The surface this binder covers on DNA topoisomerase III from Campylobacterales is made of short strands and the loops around them. Methionines, aromatic rings and a proline offer nonpolar contact, with lysines, aspartates and an arginine scattered among them. The binder is a 66-residue helical miniprotein that meets it mainly through its first and fourth helices.

Target sequence, possibly a single domain of the enzyme: MQKLTNFKKNKGNEMAITCPNCKKGTLKKGEKMVYCSEYKPTKNGDKWTNEGSCDFRIMFDQSKIFGKNLTPADIKNIVDGGTIENGQKKLSLDLDNKDFFVKIEKEEDEDL

Starting binder: SERIEQFLAQLETVLEDPELKNSPEGKKAYNIYQRFKEAQKKGENIEELFKELKQAFMGLEAAMMN

Computed backbone of the complex, before any changes:
Amino acid sequence: MQKLTNFKKNKGNEMAITCPNCKKGTLKKGEKMVYCSEYKPTKNGDKWTNEGSCDFRIMFDQSKIFGKNLTPADIKNIVDGGTIENGQKKLSLDLDNKDFFVKIEKEEDEDL
Amino acid sequence: SERIEQFLAQLETVLEDPELKNSPEGKKAYNIYQRFKEAQKKGENIEELFKELKQAFMGLEAAMMN
């Protein structure tokens, strides 16, 4: 039985990954970022507020500090506790960084 | 600070996309960003502008979630 279901039409582009921050939502893939299904920025008058229960999100484009873009596979990797490398830089999940949710570390070579 | 630098890097990346920069949310964010950079260059207090930037960035994030 073939479920070539084009009804995987990505209604919200779910990644089948439980959000690591709230552990209840699922991660959705947008064009430029991954975000938790419970992140719900809402405009009230001239102000934006999150009316959801979670604020987890990560941009794919990490070029300015990390030096390259992340893929959906990279997101799964760091959610699973892994690390992405670019030269001497390492990127990993950081749930305590509430603005960015990743940390970028550079290995220093002080003995050169 | 390092946290402000990380935030500005993300904002600058988003504003390099002309469709986002020219959106209503992007125009607001760019205006505040320019005021922030000018205040930072002059050594003026940036705390209120940084709060405004975070508000504007949430609007940009909403635009990117479509």

All structures here are models, and the effects on binding are calculated, with nothing measured. Each mutant is built on and compared with the parent, meaning the best design up to that point.

Changing glutamine 55 to asparagine, in the binder's fourth helix, improves predicted binding. The glutamine hydrogen-bonds to the backbone of the target's Trp48. Asparagine keeps that bond and also rests against the target's Lys47 and Trp48. It carries the same amide on a chain one carbon shorter, which probably allows a closer fit. Asn55 is carried forward.

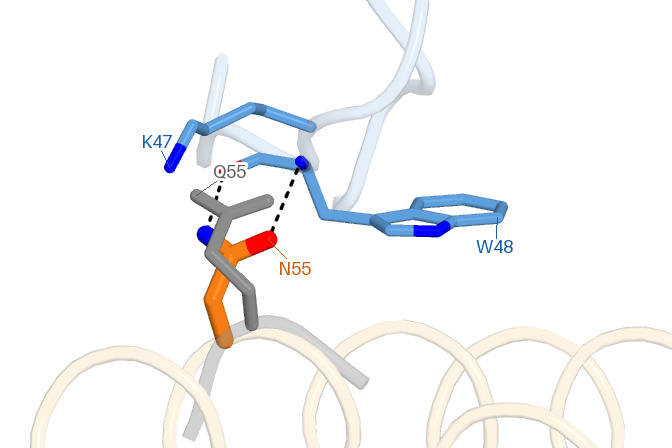
Glutamine 55 to asparagine beside the target's Lys47 and Trp48, with the old side chain in gray, the new one in orange and target residues in blue. Only one of the repeated predictions is pictured each time, with dashes for its possible hydrogen bonds; a bond that most other predictions lack is treated as absent in the text.

Lysine 28 to alanine in the third helix, together with asparagine 55 back to glutamine, ranks worse. The binder's Lys28 makes a salt bridge to the target's Asp46 and a hydrogen bond to its backbone, and alanine can do neither. Gln55 still touches the target's Lys47 and Trp48 but lacks the backbone bond. Either loss could matter, so the parent keeps both residues.

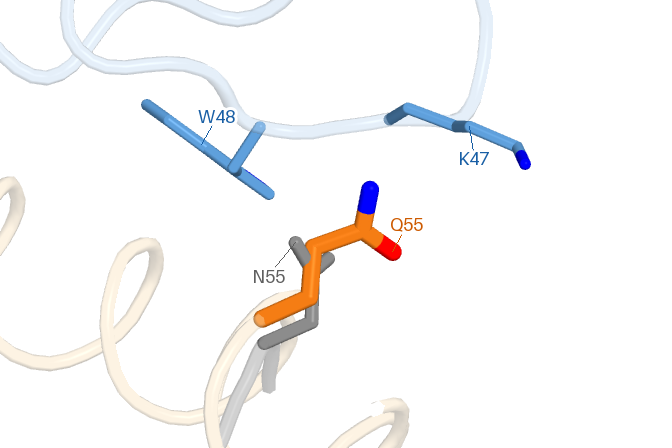
Asparagine 55 to glutamine, shown with the target's Lys47 and Trp48.

With threonine 13 to tryptophan in the first helix and glycine 59 to isoleucine in the fourth, predicted affinity falls sharply. Thr13 touches the target's Asp61, while the tryptophan spreads across Lys32, Met59 and Phe60 as well. Ile59 presses on the target's Trp48, which glycine only grazes. Contacts shift along the first helix, and the binder's Glu16 loses its salt bridge to the target's Lys64. The added bulk may disturb how the binder sits, though this mutant cannot separate the two swaps.

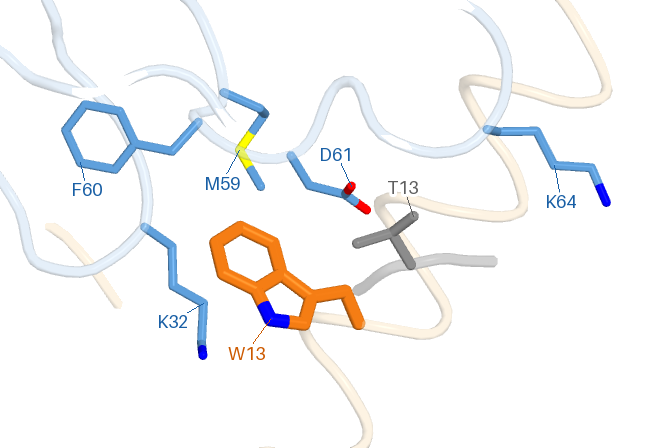
Threonine 13 to tryptophan among the target's Lys32, Met59, Phe60, Asp61 and Lys64.

Glycine 59 to isoleucine on its own is strongly disfavored by the calculation, so this swap is enough to cause a large drop. The isoleucine again meets the target's Trp48. The binder's Met65 gains a backbone hydrogen bond to the target's Tyr35, but its Lys28 loses the bond to Asp46. My reading is that glycine leaves room for the tryptophan ring, and a branched side chain crowds it. Gly59 stays.

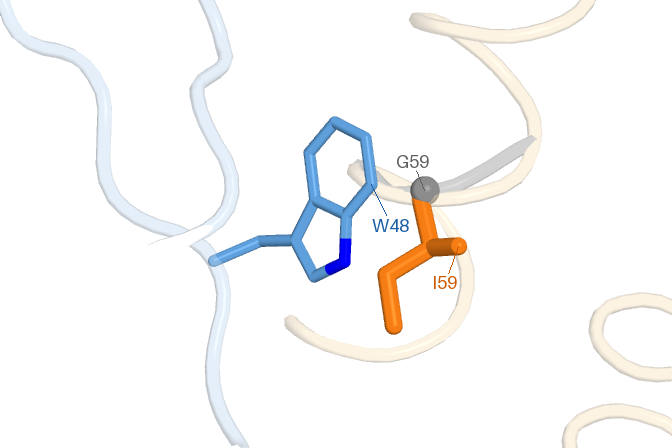
Glycine 59 to isoleucine next to the target's Trp48.

In the first helix, glutamine 6 to methionine leaves predicted binding unchanged. Both side chains lie against the target's Ile65 and Phe100. Methionine looks like the natural partner for those nonpolar residues, but it reaches nothing new here, and the parent keeps its glutamine.

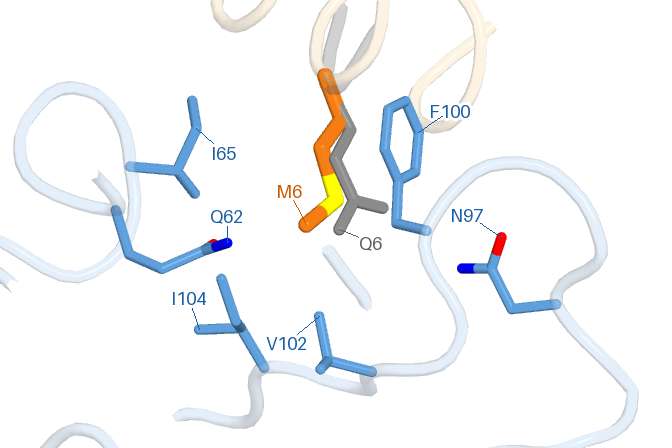
Glutamine 6 to methionine, with target residues including Ile65, Phe100, Val102 and Ile104.

Valine 14 to leucine, farther along that helix, is predicted to be neutral. Leucine touches the target's Met59 just as valine does, and the binder's Phe57 and Met64 now reach that methionine too. The site seems to have room for another carbon without rewarding it, so Val14 remains.

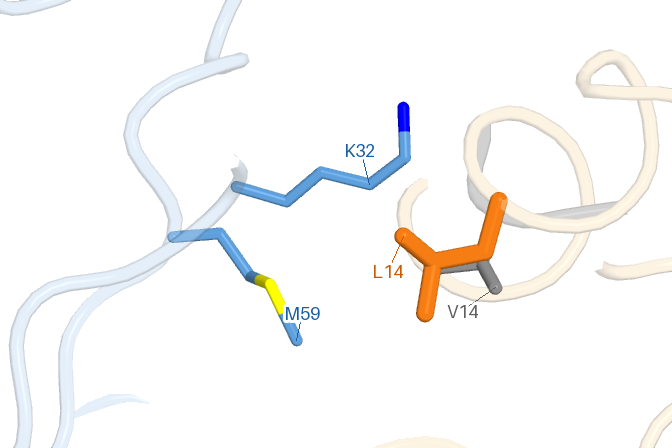
Valine 14 to leucine near the target's Lys32 and Met59.

A mutant combining glutamine 6 to methionine with phenylalanine 7 to methionine ranks better. The partners stay the same: the target's Ile65 and Phe100 for position 6, and Phe100 for position 7. Since Met6 alone is neutral, the gain presumably comes from Met7 or from the pairing. A flexible chain may settle against the target's ring more easily than a rigid phenylalanine can. Both methionines join the parent.

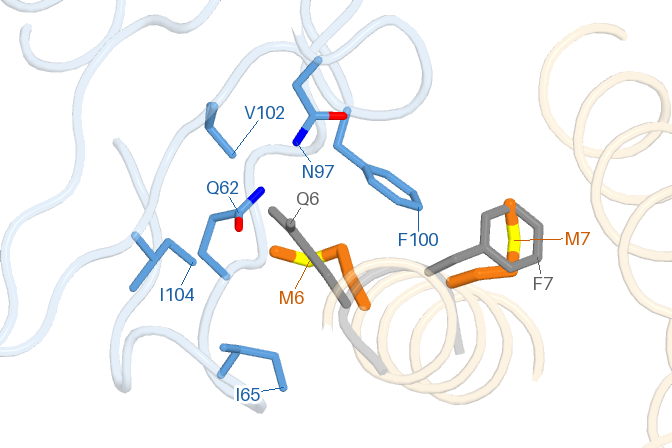
Glutamine 6 to methionine and phenylalanine 7 to methionine, with the target's Ile65, Phe100, Val102 and Ile104 among the residues drawn.

The calculation is indifferent to threonine 13 to serine. Serine holds the contact with the target's Asp61 and adds a hydrogen bond to it. An exposed hydrogen bond often gains little because it replaces bonds to water, which may be the case here. The parent retains Thr13.

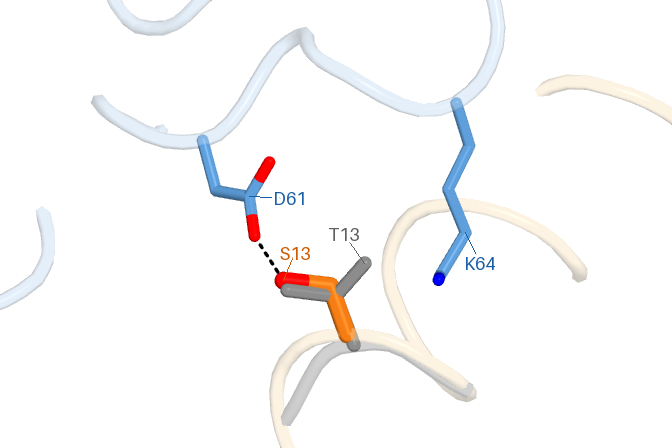
Threonine 13 to serine beside the target's Asp61 and Lys64.

Predicted affinity holds steady with methionine 7 to leucine. Either residue leans on the target's Phe100, which suggests that a medium-sized aliphatic chain is sufficient and the sulfur is not special. Met7 is kept.

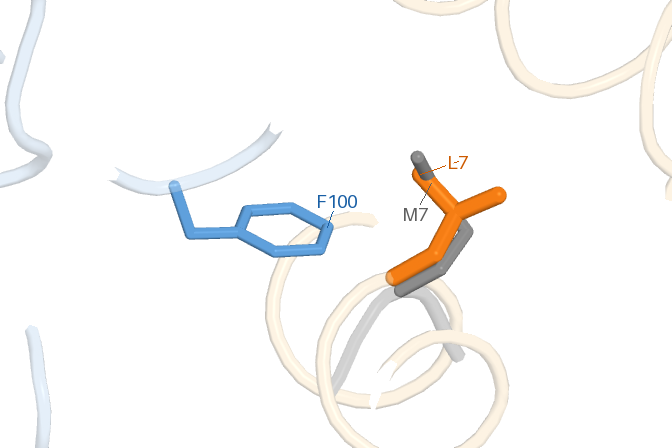
Methionine 7 to leucine against the target's Phe100.

Glutamate 5 to asparagine, near the start of the first helix, ranks level with the parent. The glutamate rests against the target's Ile65, and the shorter asparagine hardly reaches it. A charged side chain brushing a nonpolar one probably contributes little to begin with. The swap is not taken up.

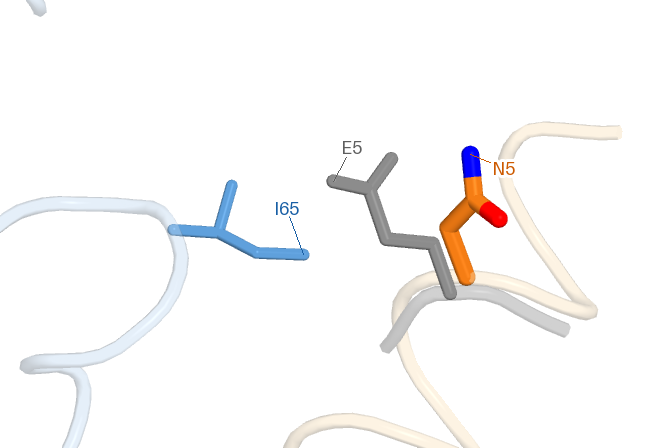
Glutamate 5 to asparagine near the target's Ile65.

Back in the fourth helix, glutamate 61 to asparagine has no clear effect on predicted binding. Asparagine preserves the contacts with the target's Met33 and Tyr39, including the hydrogen bond to the tyrosine, but gives up the salt bridge to Arg57. That charge pair looks dispensable, at least while the other contacts hold. Glu61 stays in the binder.

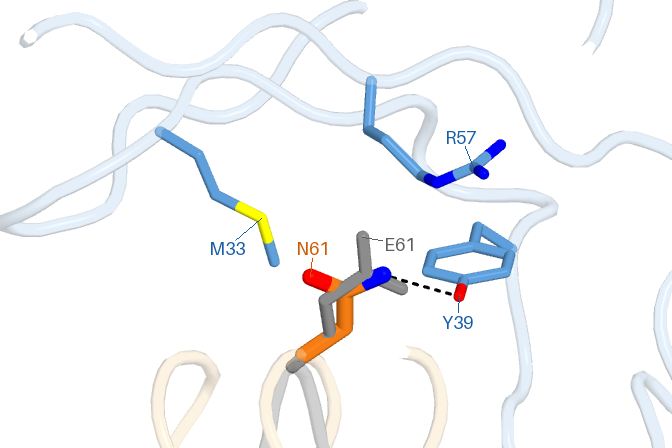
Glutamate 61 to asparagine with the target's Met33, Tyr39 and Arg57.

Methionine 7 to tyrosine is predicted to be deleterious. The tyrosine touches the target's Asp99 as well as Phe100. The binder's Gln10 gains a hydrogen bond to the target's Gln62, while its Lys54 loses a salt bridge to Asp99. Taken with the phenylalanine, methionine and leucine results, this suggests that an aromatic ring fits here less well than an aliphatic chain. The parent keeps Met7.

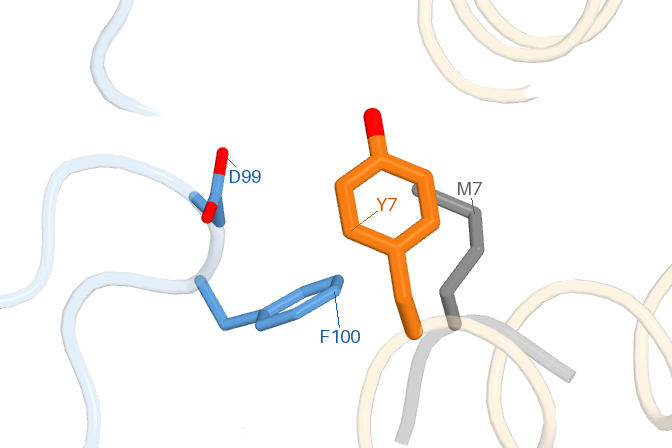
Methionine 7 to tyrosine beside the target's Asp99 and Phe100.

Near the end of the fourth helix, methionine 64 to tyrosine reduces predicted binding. The methionine lies along the target's Lys32, and tyrosine touches both Lys32 and Met33. The contacts alone do not explain the drop, though a broad, rigid ring may be awkward to seat against this loop. The binder holds on to Met64.

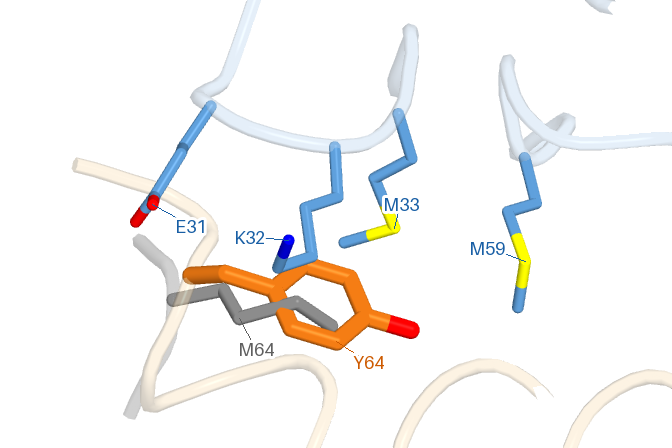
Methionine 64 to tyrosine, shown with the target's Glu31, Lys32, Met33 and Met59.

Alanine 62 to proline, also late in the fourth helix, is favored by the calculation. Proline meets the same target residues as alanine, Pro41 and Trp48, but its neighbors adjust. The binder's Met58 now reaches the target's Tyr39 and Asn50, and its Met64 forms a backbone-to-backbone hydrogen bond with the target's Glu31. The binder's Glu61 lies less closely against the target's Arg57. Proline usually disrupts a helix, but this near the chain's end it may usefully reshape the last turn while presenting a compact ring to the tryptophan. Pro62 becomes part of the parent.

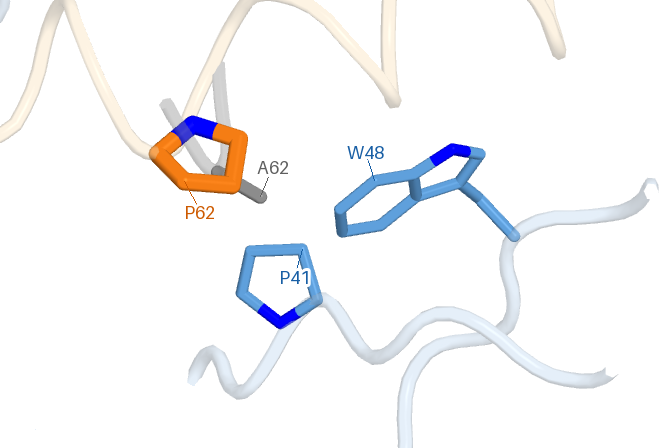
Alanine 62 to proline next to the target's Pro41 and Trp48.

Threonine 13 to isoleucine ranks about the same as the parent. Isoleucine keeps threonine's contacts with the target's Met59 and Asp61 and extends to Lys64. That lysine trades its salt bridge with the binder's Glu16 for one with Glu12, so the changes may simply balance. Thr13 remains.

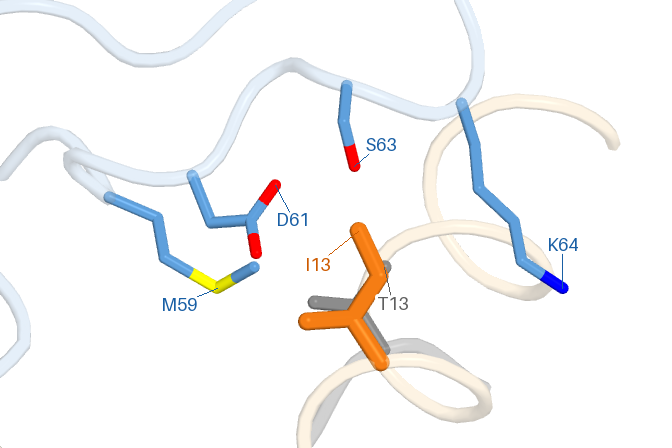
Threonine 13 to isoleucine among the target's Met59, Asp61, Ser63 and Lys64.

For lysine 54 to tyrosine, in the fourth helix, the predicted effect is neutral. The lysine's salt bridge to the target's Asp99 gives way to a simple contact with that aspartate and a hydrogen bond to the target's Arg57. A few contacts elsewhere slip, including the binder's Met6 with the target's Ile104. It looks like an even exchange, and Lys54 is retained.

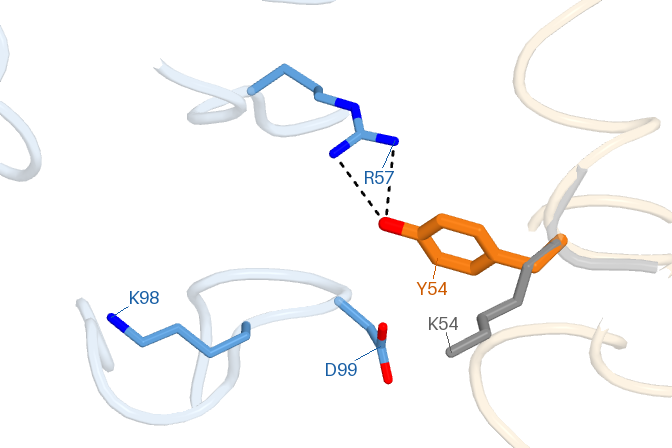
Lysine 54 to tyrosine with the target's Arg57, Lys98 and Asp99.

Predicted binding is unchanged by lysine 28 to arginine. Both are long, positively charged hydrogen-bond donors, and both reach the backbone of the target's Asp46. They appear interchangeable for that job, so the parent continues with lysine.

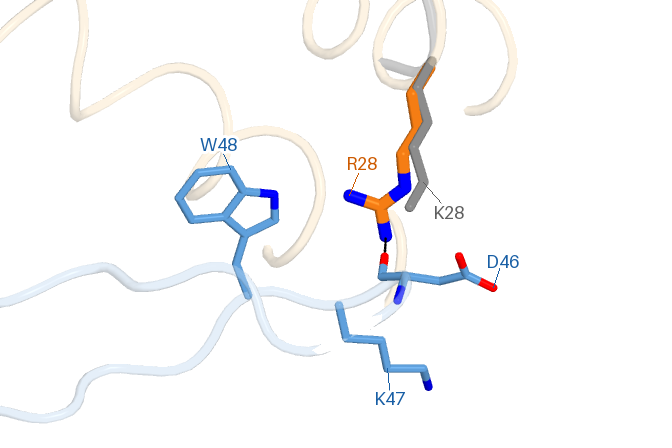
Lysine 28 to arginine near the target's Asp46, Lys47 and Trp48.

Pairing threonine 13 to valine with lysine 21 to arginine, in the second helix, makes no real difference to the ranking. Like isoleucine, valine touches the target's Met59, Asp61 and Lys64, while the binder's Glu12 loses contact with that lysine. Neither residue at position 21 engages the target consistently. The result fits the idea that position 13 can do without its hydroxyl. Neither swap is kept.

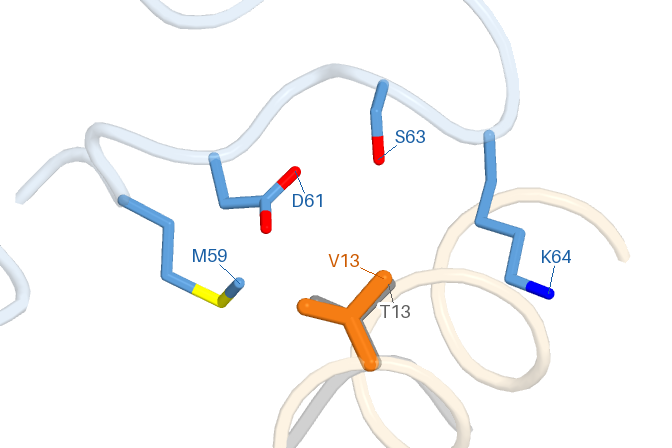
Threonine 13 to valine, shown with the target's Met59, Asp61, Ser63 and Lys64.

With methionine 64 to leucine, predicted affinity stays about where it is. In this parent, Met64 touches the target's Lys32, Met33 and Met59, and its backbone hydrogen-bonds to those of Glu31 and Lys32. Leucine keeps all of this and adds a backbone bond to Met33, though the binder's Asp17 and Leu20 no longer rest against the target's Lys32. An aliphatic replacement seems to be tolerated where tyrosine, on an earlier parent, is not. Met64 stays.

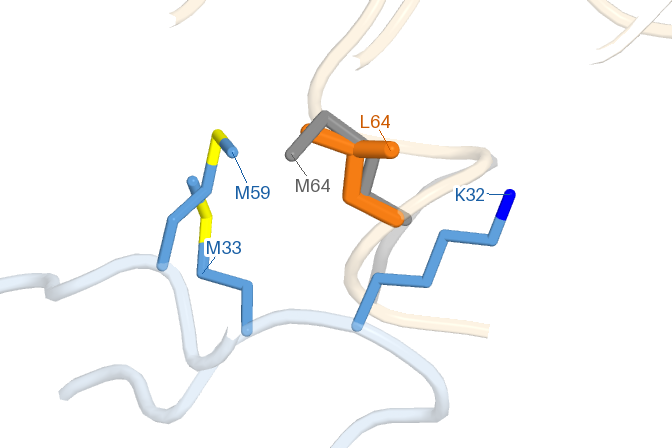
Methionine 64 to leucine against the target's Lys32, Met33 and Met59.

The best design overall carries four swaps: glutamine 6 to methionine, phenylalanine 7 to methionine, glutamine 55 to asparagine and alanine 62 to proline. It ranks far better than the starting binder, and its interface is predicted with confidence.

Final binder: SERIEMMLAQLETVLEDPELKNSPEGKKAYNIYQRFKEAQKKGENIEELFKELKNAFMGLEPAMMN

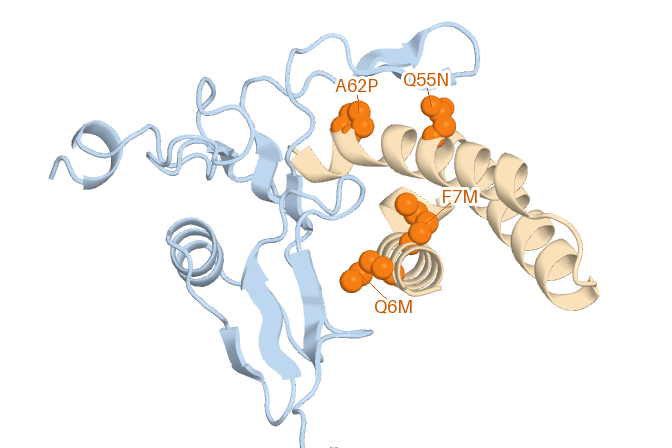
The whole final complex, with the target in pale blue, the binder in pale orange and the side chains that differ from the start as orange spheres.

What the predictions favor on this target is a close fit at two nonpolar patches. Around the target's Trp48, Pro41 and Tyr39, the binder does best with a short amide at 55 to bond with the tryptophan's backbone, glycine at 59 to leave room, and proline at 62. Its Met58 and Met65 cover much of this patch, though neither is varied here. At the target's Phe100 and Ile65, the calculation prefers methionine or leucine at binder position 7, alongside Met6. Binder position 64 likewise takes methionine or leucine, lying against the target's Lys32, Met33 and Met59.

The polar positions look more forgiving. Keep lysine or arginine at binder position 28 to reach the backbone of the target's Asp46. Position 13 accepts serine, threonine, valine or isoleucine, and the salt bridges from 54 and 61 can each be given up at no predicted cost when the replacement still makes a hydrogen bond. The things to avoid are aromatic rings at binder positions 7 and 64 and, above all, a bulky residue such as isoleucine at 59, since each can add contact with the target while lowering predicted affinity.